# A helical minibinder against a cyanobacterial ribosome-associated protein

The target is a ribosome-associated protein from Cyanobacteriota: MKVPPEITYRGVDKTDAIEALVNEKIAKLERFCNYVSSCNVAIEKIHDRPKTGSPYRVRIDVTVPPSHEFVAENSSSEGKQYEPLNAAIRDAFEDAITQVRKLTERQQQSDKAKSH

The starting design is an 81-residue minibinder: GPLRELIELLKELRAVIYEPKRRVRRQAWKVEDFIRENRSRFDEELIEEALEVVDIAEVLSKREGYEALREYIGELERRAQ

Modelled complex:
Amino acid sequence: MKVPPEITYRGVDKTDAIEALVNEKIAKLERFCNYVSSCNVAIEKIHDRPKTGSPYRVRIDVTVPPSHEFVAENSSSEGKQYEPLNAAIRDAFEDAITQVRKLTERQQQSDKAKSH
Amino acid sequence: GPLRELIELLKELRAVIYEPKRRVRRQAWKVEDFIRENRSRFDEELIEEALEVVDIAEVLSKREGYEALREYIGELERRAQ
Repeated sequence: MKVPPEITYRGVDKTDAIEALVNEKIAKLERFCNYVSSCNVAIEKIHDRPKTGSPYRVRIDVTVPPSHEFVAENSSSEGKQYEPLNAAIRDAFEDAITQVRKLTERQQQSDKAKSH
Repeated sequence: GPLRELIELLKELRAVIYEPKRRVRRQAWKVEDFIRENRSRFDEELIEEALEVVDIAEVLSKREGYEALREYIGELERRAQ
């Protein structure tokens, strides 16, 4: 990746375990698209919020040349009460990977349609 | 040993490959977690191979994912002998 990934924390303690998980997920994203130019991860604990979703917000800002930018976020999840931060991280990255895959598929289809 | 445990986790992923995507993804995460938690017990080349097969199982058609897992599991079983 041209720009080193950045991980920021608000209201969440940085731990070796969380850093390892996030770095693994960034590496997975790069396996699906090796020309991602930037990936910035923001992890925030939501205080005093309704309990209809995760107590964490994970936002991932991804840039893919030539000019594609997108945001991935964790969606509301009922299932993982035991490890809600890990669940939020996984959920946000699955969204990012899905978006990257759709982008690369569209680019491949466009390239074939234009035939050399 | 850790290789045999990895083989069993890959077999579990193969066993659910034809189920809904969320079920397959959850099993794939178990493999990824095991590899991460035991990284020092594996060669980096093996880690890269196993993670690539897990990616294939999540991304390609169910048939291609099943075949990739079957072939890799067989290879690992031969290494474990």

The binder lays its second and third helices against a helical face of the target. Helix 2 reaches target E24, K25, K28, R90 and E94, largely through charged side chains, while helix 3 meets target K28, R31, F32 and R101. All structures and binding outcomes here are computational estimates, and none has been measured.

Each step mutates the reference, the best design so far, and is compared with it. Mutations always refer to the binder.

## Step 1: R36E/E58G

Binder R36 lies against target A20, L21 and E24, forming a salt bridge with E24, while binder E58 pairs with target K28. The variant is predicted to bind worse and has no reliable pose. Both salt bridges are given up, and glutamate at 36 would probably repel target E24.

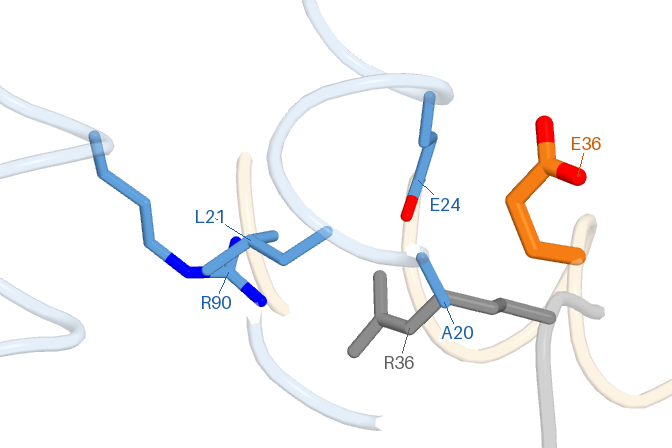
R36E near target A20, L21, E24 and R90, with the old side chain gray, the new one orange and target residues blue. Each close-up shows one of several predicted models, with close polar atoms joined by dashes; the text follows the consensus of the predictions, so the two can differ.

## Step 2: K21Y/R36V

Binder K21 sits near the like-charged target R101, and R36 pairs with target E24. A weaker binder is expected, its placement uncertain. Valine has neither arginine's reach nor its charge, which may outweigh any repulsion relieved at 21.

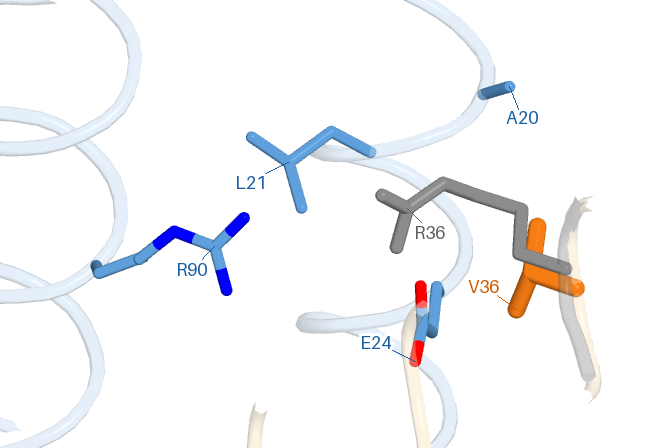
R36V overlaid on the reference pose, near target A20, L21 and E24.

## Step 3: D33T/R36Y

Binder D33 and R36 form salt bridges with target R90 and E24, respectively. With both neutralized, the design is predicted to bind worse, and no dependable pose emerges. Tyrosine offers bulk but cannot replace an ion pair.

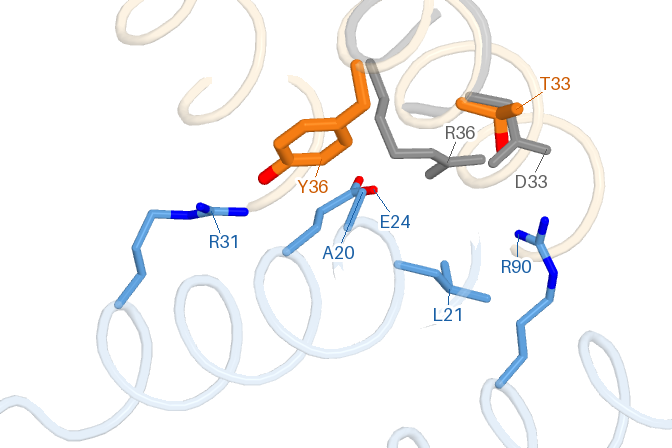
D33T/R36Y overlaid on the reference pose, near target E24 and R90.

## Step 4: R25Y/L51Q

Binder R25 packs against target E94 and balances its charge, while L51 rests on target R31. This variant is expected to be a weaker binder. Its pose is unresolved, but losing the charge at 25 or the nonpolar surface at 51 could explain the decline.

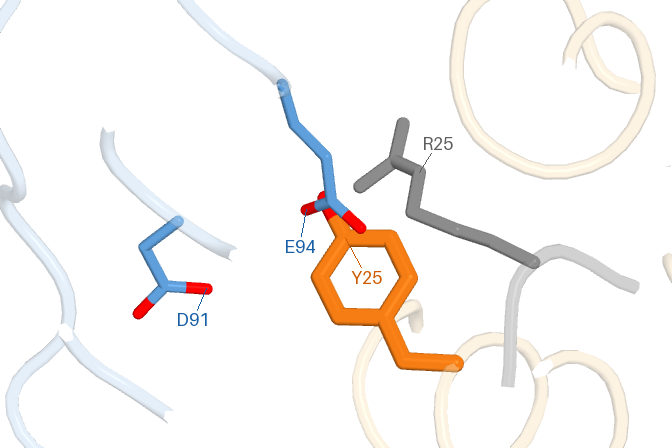
R25Y near target D91 and E94.

## Step 5: R25Y/L51I

Tyrosine again replaces the partner of target E94, while the leucine on target R31 becomes its isomer. Again the design is predicted to bind worse, without a trustworthy pose. Since 51 stays nonpolar, suspicion falls on the shared R25Y, although it is never tested alone.

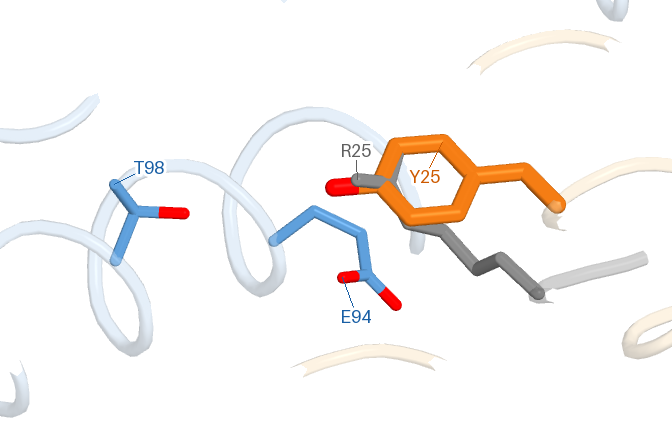
R25Y near target E94 and T98.

## Step 6: W29Y/D55F

Binder W29 packs against target R90 and E94 and hydrogen-bonds to E94. Binder D55 pairs with target R31 and touches F32. A much weaker binder is expected, and it cannot be placed with confidence. The smaller ring at 29 may cover less surface, while phenylalanine leaves R31 without its acidic partner.

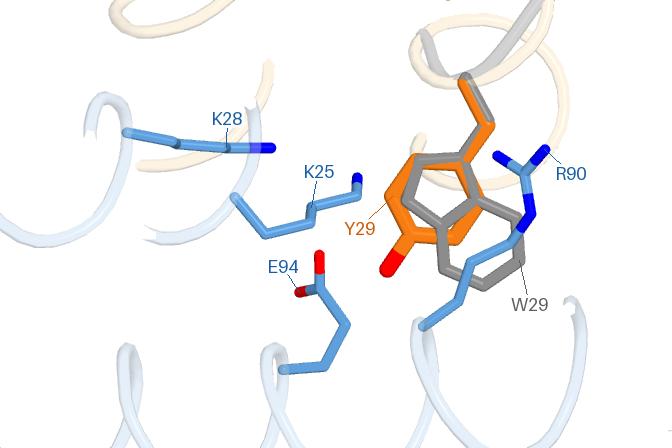
W29Y overlaid on the reference pose, near target R90 and E94.

## Step 7: E32Y/E58M

Binder E32 forms salt bridges with target K25 and K28, and E58 also pairs with K28. The variant is predicted to bind far worse, with no settled pose. Removing both acids probably leaves this lysine patch uncompensated.

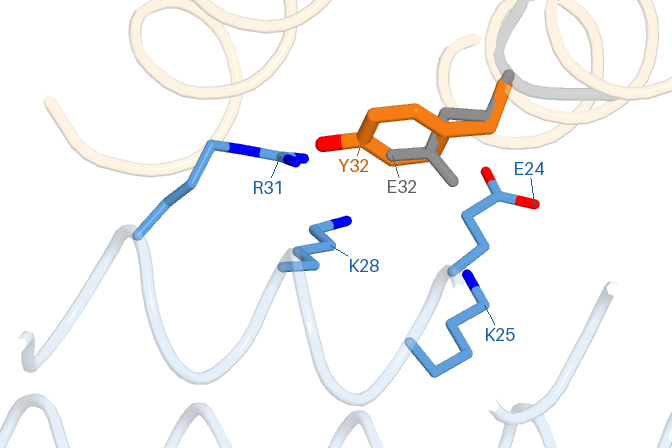
E32Y overlaid on the reference pose, near target E24, K25 and K28.

## Step 8: D33T/D55R

These aspartates pair with target R90 and R31, respectively. The result is expected to be a far weaker binder, of uncertain orientation. Besides removing both ion pairs, the change would bring a positive charge up against target R31.

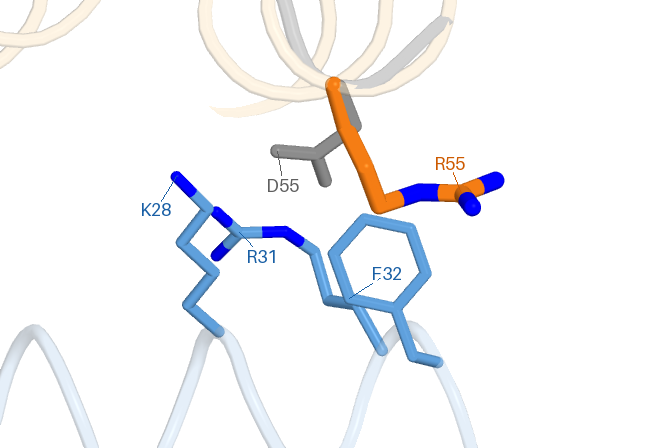
D55R overlaid on the reference pose, near target K28, R31 and F32.

## Step 9: R25E/E58K

This step swaps the charges that face target E94 and K28. The design is predicted to bind much worse, and its pose is unreliable. Net charge is unchanged, but each new residue would face its own sign, suggesting that the placement of charge matters.

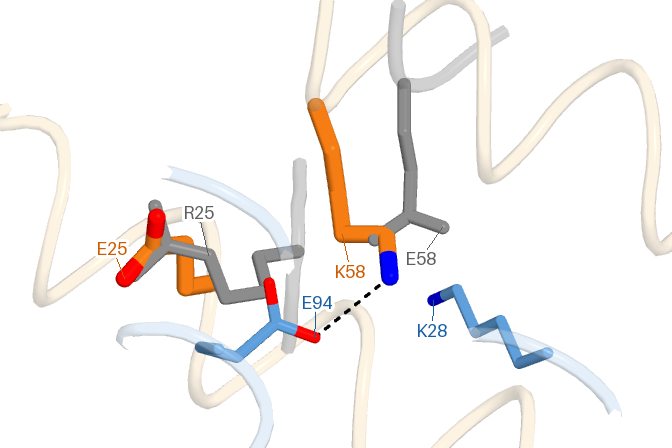
R25E/E58K near target K28 and E94.

## Step 10: E32H/D55Q

Binder E32 pairs with target K25 and K28, and D55 with target R31. Their replacement is expected to give a weaker binder, with no clear pose. Histidine and glutamine can hydrogen-bond, but polarity alone seems a poor substitute for negative charge here.

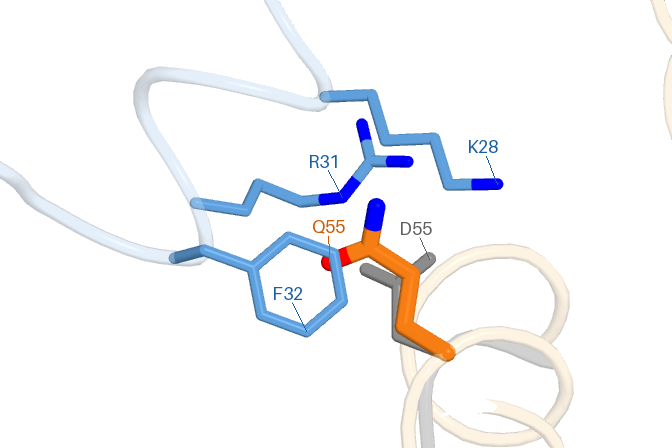
D55Q overlaid on the reference pose, near target K28, R31 and F32.

## Step 11: R25K/E58Y

Binder R25 pairs with target E94. Binder E58 pairs with target K28 but also lies near the like-charged E94. The variant is predicted to bind better and becomes the reference.

Binder K25 keeps the salt bridge, while Y58 packs against target K28 and hydrogen-bonds to E94. Trading a repulsion for a hydrogen bond may help, though the two mutations cannot be credited separately.

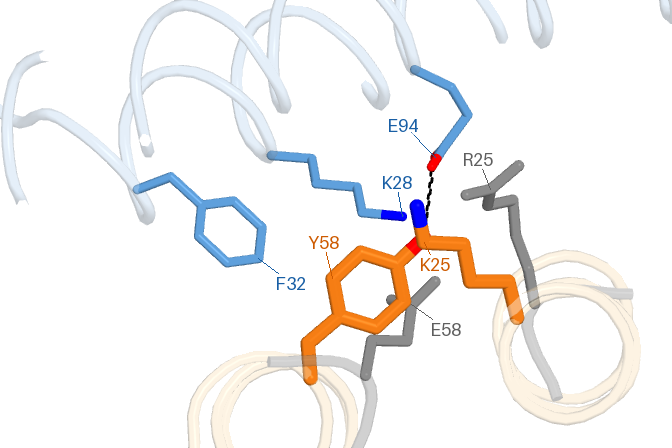
R25K/E58Y near target K28, F32 and E94.

## Step 12: E52R/V59W

Binder E52 only grazes target R31, while V59 packs against target F32 and R101. The design is expected to be a weaker binder than the new reference, and its pose is doubtful. Arginine might repel target R31, or tryptophan might fit poorly beside binder Y58.

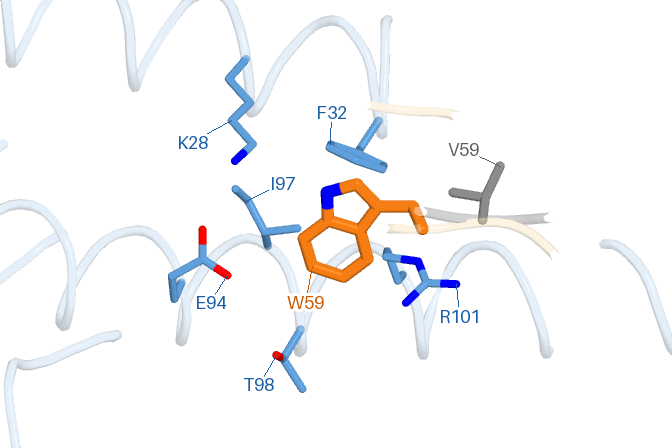
V59W overlaid on the reference pose, near target F32, I97 and R101.

## Step 13: R22K/V59W

Binder R22 has no persistent target contact, and V59 rests on target F32 and R101. This combination is predicted to bind worse. Yet W59 spreads over target F32, E94, I97, T98 and R101, with a backbone hydrogen bond to R101, while K22 brushes target E78. These broader contacts do not explain the decline.

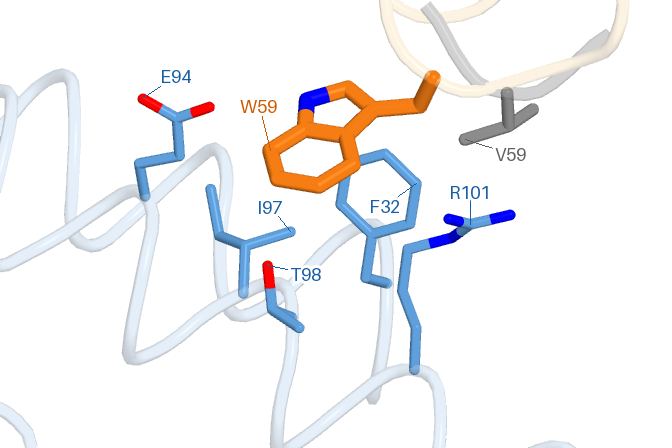
V59W near target F32, I97, T98 and R101, with the old binder overlaid on the new pose.

## Step 14: W29Y/R36K

Binder W29 covers target R90 and E94, while R36 touches target L21 and pairs with E24. A far weaker binder is expected, with no credible pose. Although both mutations keep their chemical class, the larger indole ring, the broad guanidinium group or both may be needed.

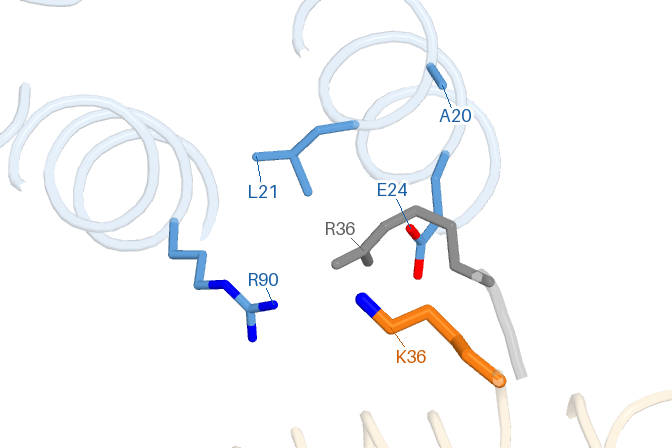
R36K near target A20, L21, E24 and R90.

## Step 15: Y58E/V59W

Binder Y58 lies on target K28 and hydrogen-bonds to E94, while V59 touches target F32 and R101. The variant is predicted to bind far better and becomes the reference.

The restored E58 pairs with target K28, despite the nearby E94. W59 packs against target F32, E94, I97 and R101 and makes a backbone hydrogen bond to R101. Elsewhere, binder K25 gains packing on target E94, and L51 on target R31.

Both earlier W59 variants retained Y58, so adjacent aromatic rings may have hindered each other. This remains an inference, since each also carried another mutation.

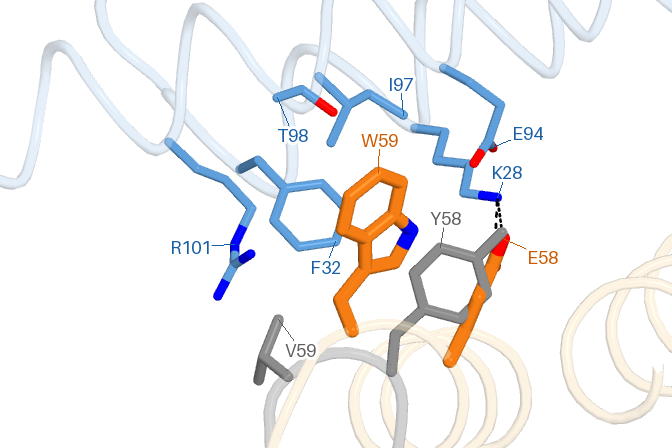
Y58E/V59W near target K28, F32, I97 and R101, with the old binder overlaid on the new pose.

## Step 16: D33R/L60H

Binder D33 pairs with target R90, close to the like-charged E24, and loop residue L60 skims target R101. The design is expected to be a much weaker binder. R33 only brushes target E83, and H60 makes no lasting contact. Replacing the partner of R90 with a like charge is the likelier cause.

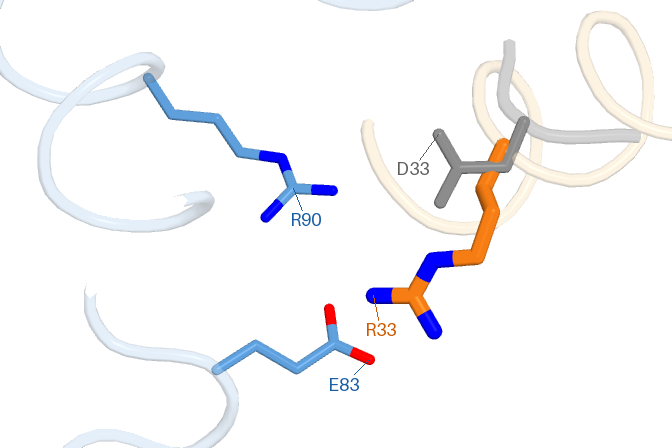
D33R near target E83 and R90.

## Step 17: L51E/D55P

Binder L51 packs on target R31, while D55 pairs with R31 and touches F32. The variant is predicted to bind far worse and lacks a convincing pose. Proline removes the salt bridge and probably distorts helix 3, which a new acid at 51 seems unable to offset.

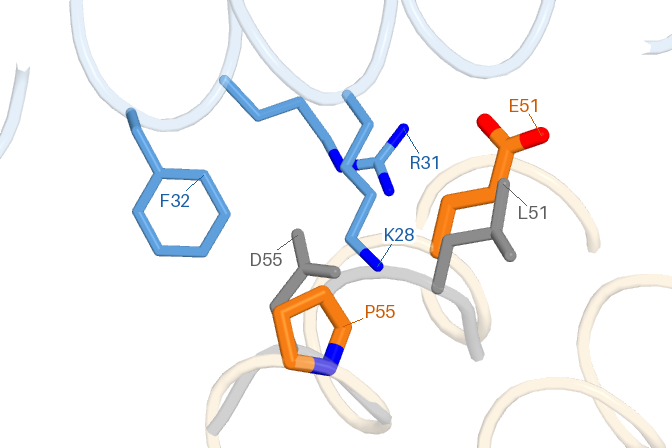
L51E/D55P overlaid on the reference pose, near target R31 and F32.

## Step 18: R22K/V54L

Neither binder R22 nor V54 contacts the target consistently. The variant is expected to be a stronger binder and becomes the reference. The new side chains also lack steady contacts, and binder K25 loses its packing on target E94, so the contacts do not account for the gain. Leucine's greater helix propensity might contribute.

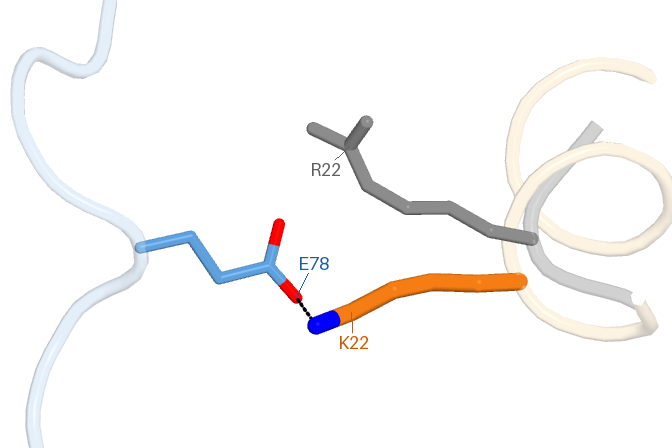
R22K near target E78.

## What the target wants

The best design overall comes from step 18 and carries R22K/R25K/V54L/V59W: GPLRELIELLKELRAVIYEPKKRVKRQAWKVEDFIRENRSRFDEELIEEALEVLDIAEWLSKREGYEALREYIGELERRAQ

Its interface is modelled with confidence, and it is predicted to bind far better than the starting design.

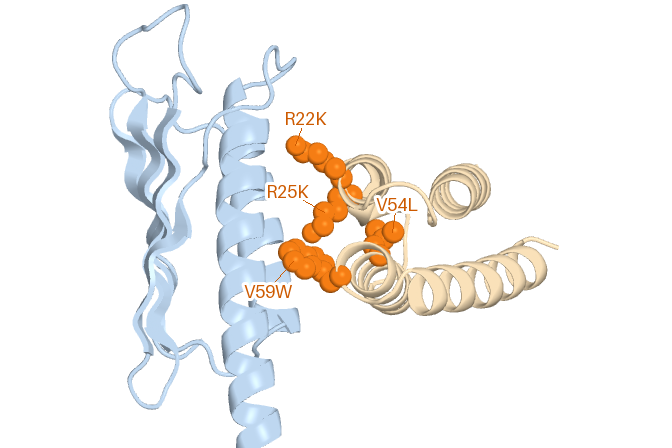
The final complex, with the target pale blue, the binder pale orange and side chains that differ from the start as orange spheres.

The predictions favor charges matched locally to the target, though paired mutations leave individual contributions uncertain. Acids at binder 32 and 58 meet target K28, with 32 also reaching target K25. Aspartates at 33 and 55 meet target R90 and R31. In the other direction, a basic residue at 25 pairs with target E94, and arginine at 36 pairs with E24 while covering A20 and L21.

Favored packing comes from tryptophan at binder 29 against target R90 and E94, leucine at 51 against R31, and tryptophan at 59 across F32, I97, T98 and R101. That last tryptophan is favored with glutamate beside it at 58.

The predictions argue against reversing these charges, neutralizing them in pairs, placing proline in helix 3 or combining Y58 with W59. Even conservative replacements at 29 and 36, made together, are expected to weaken binding greatly.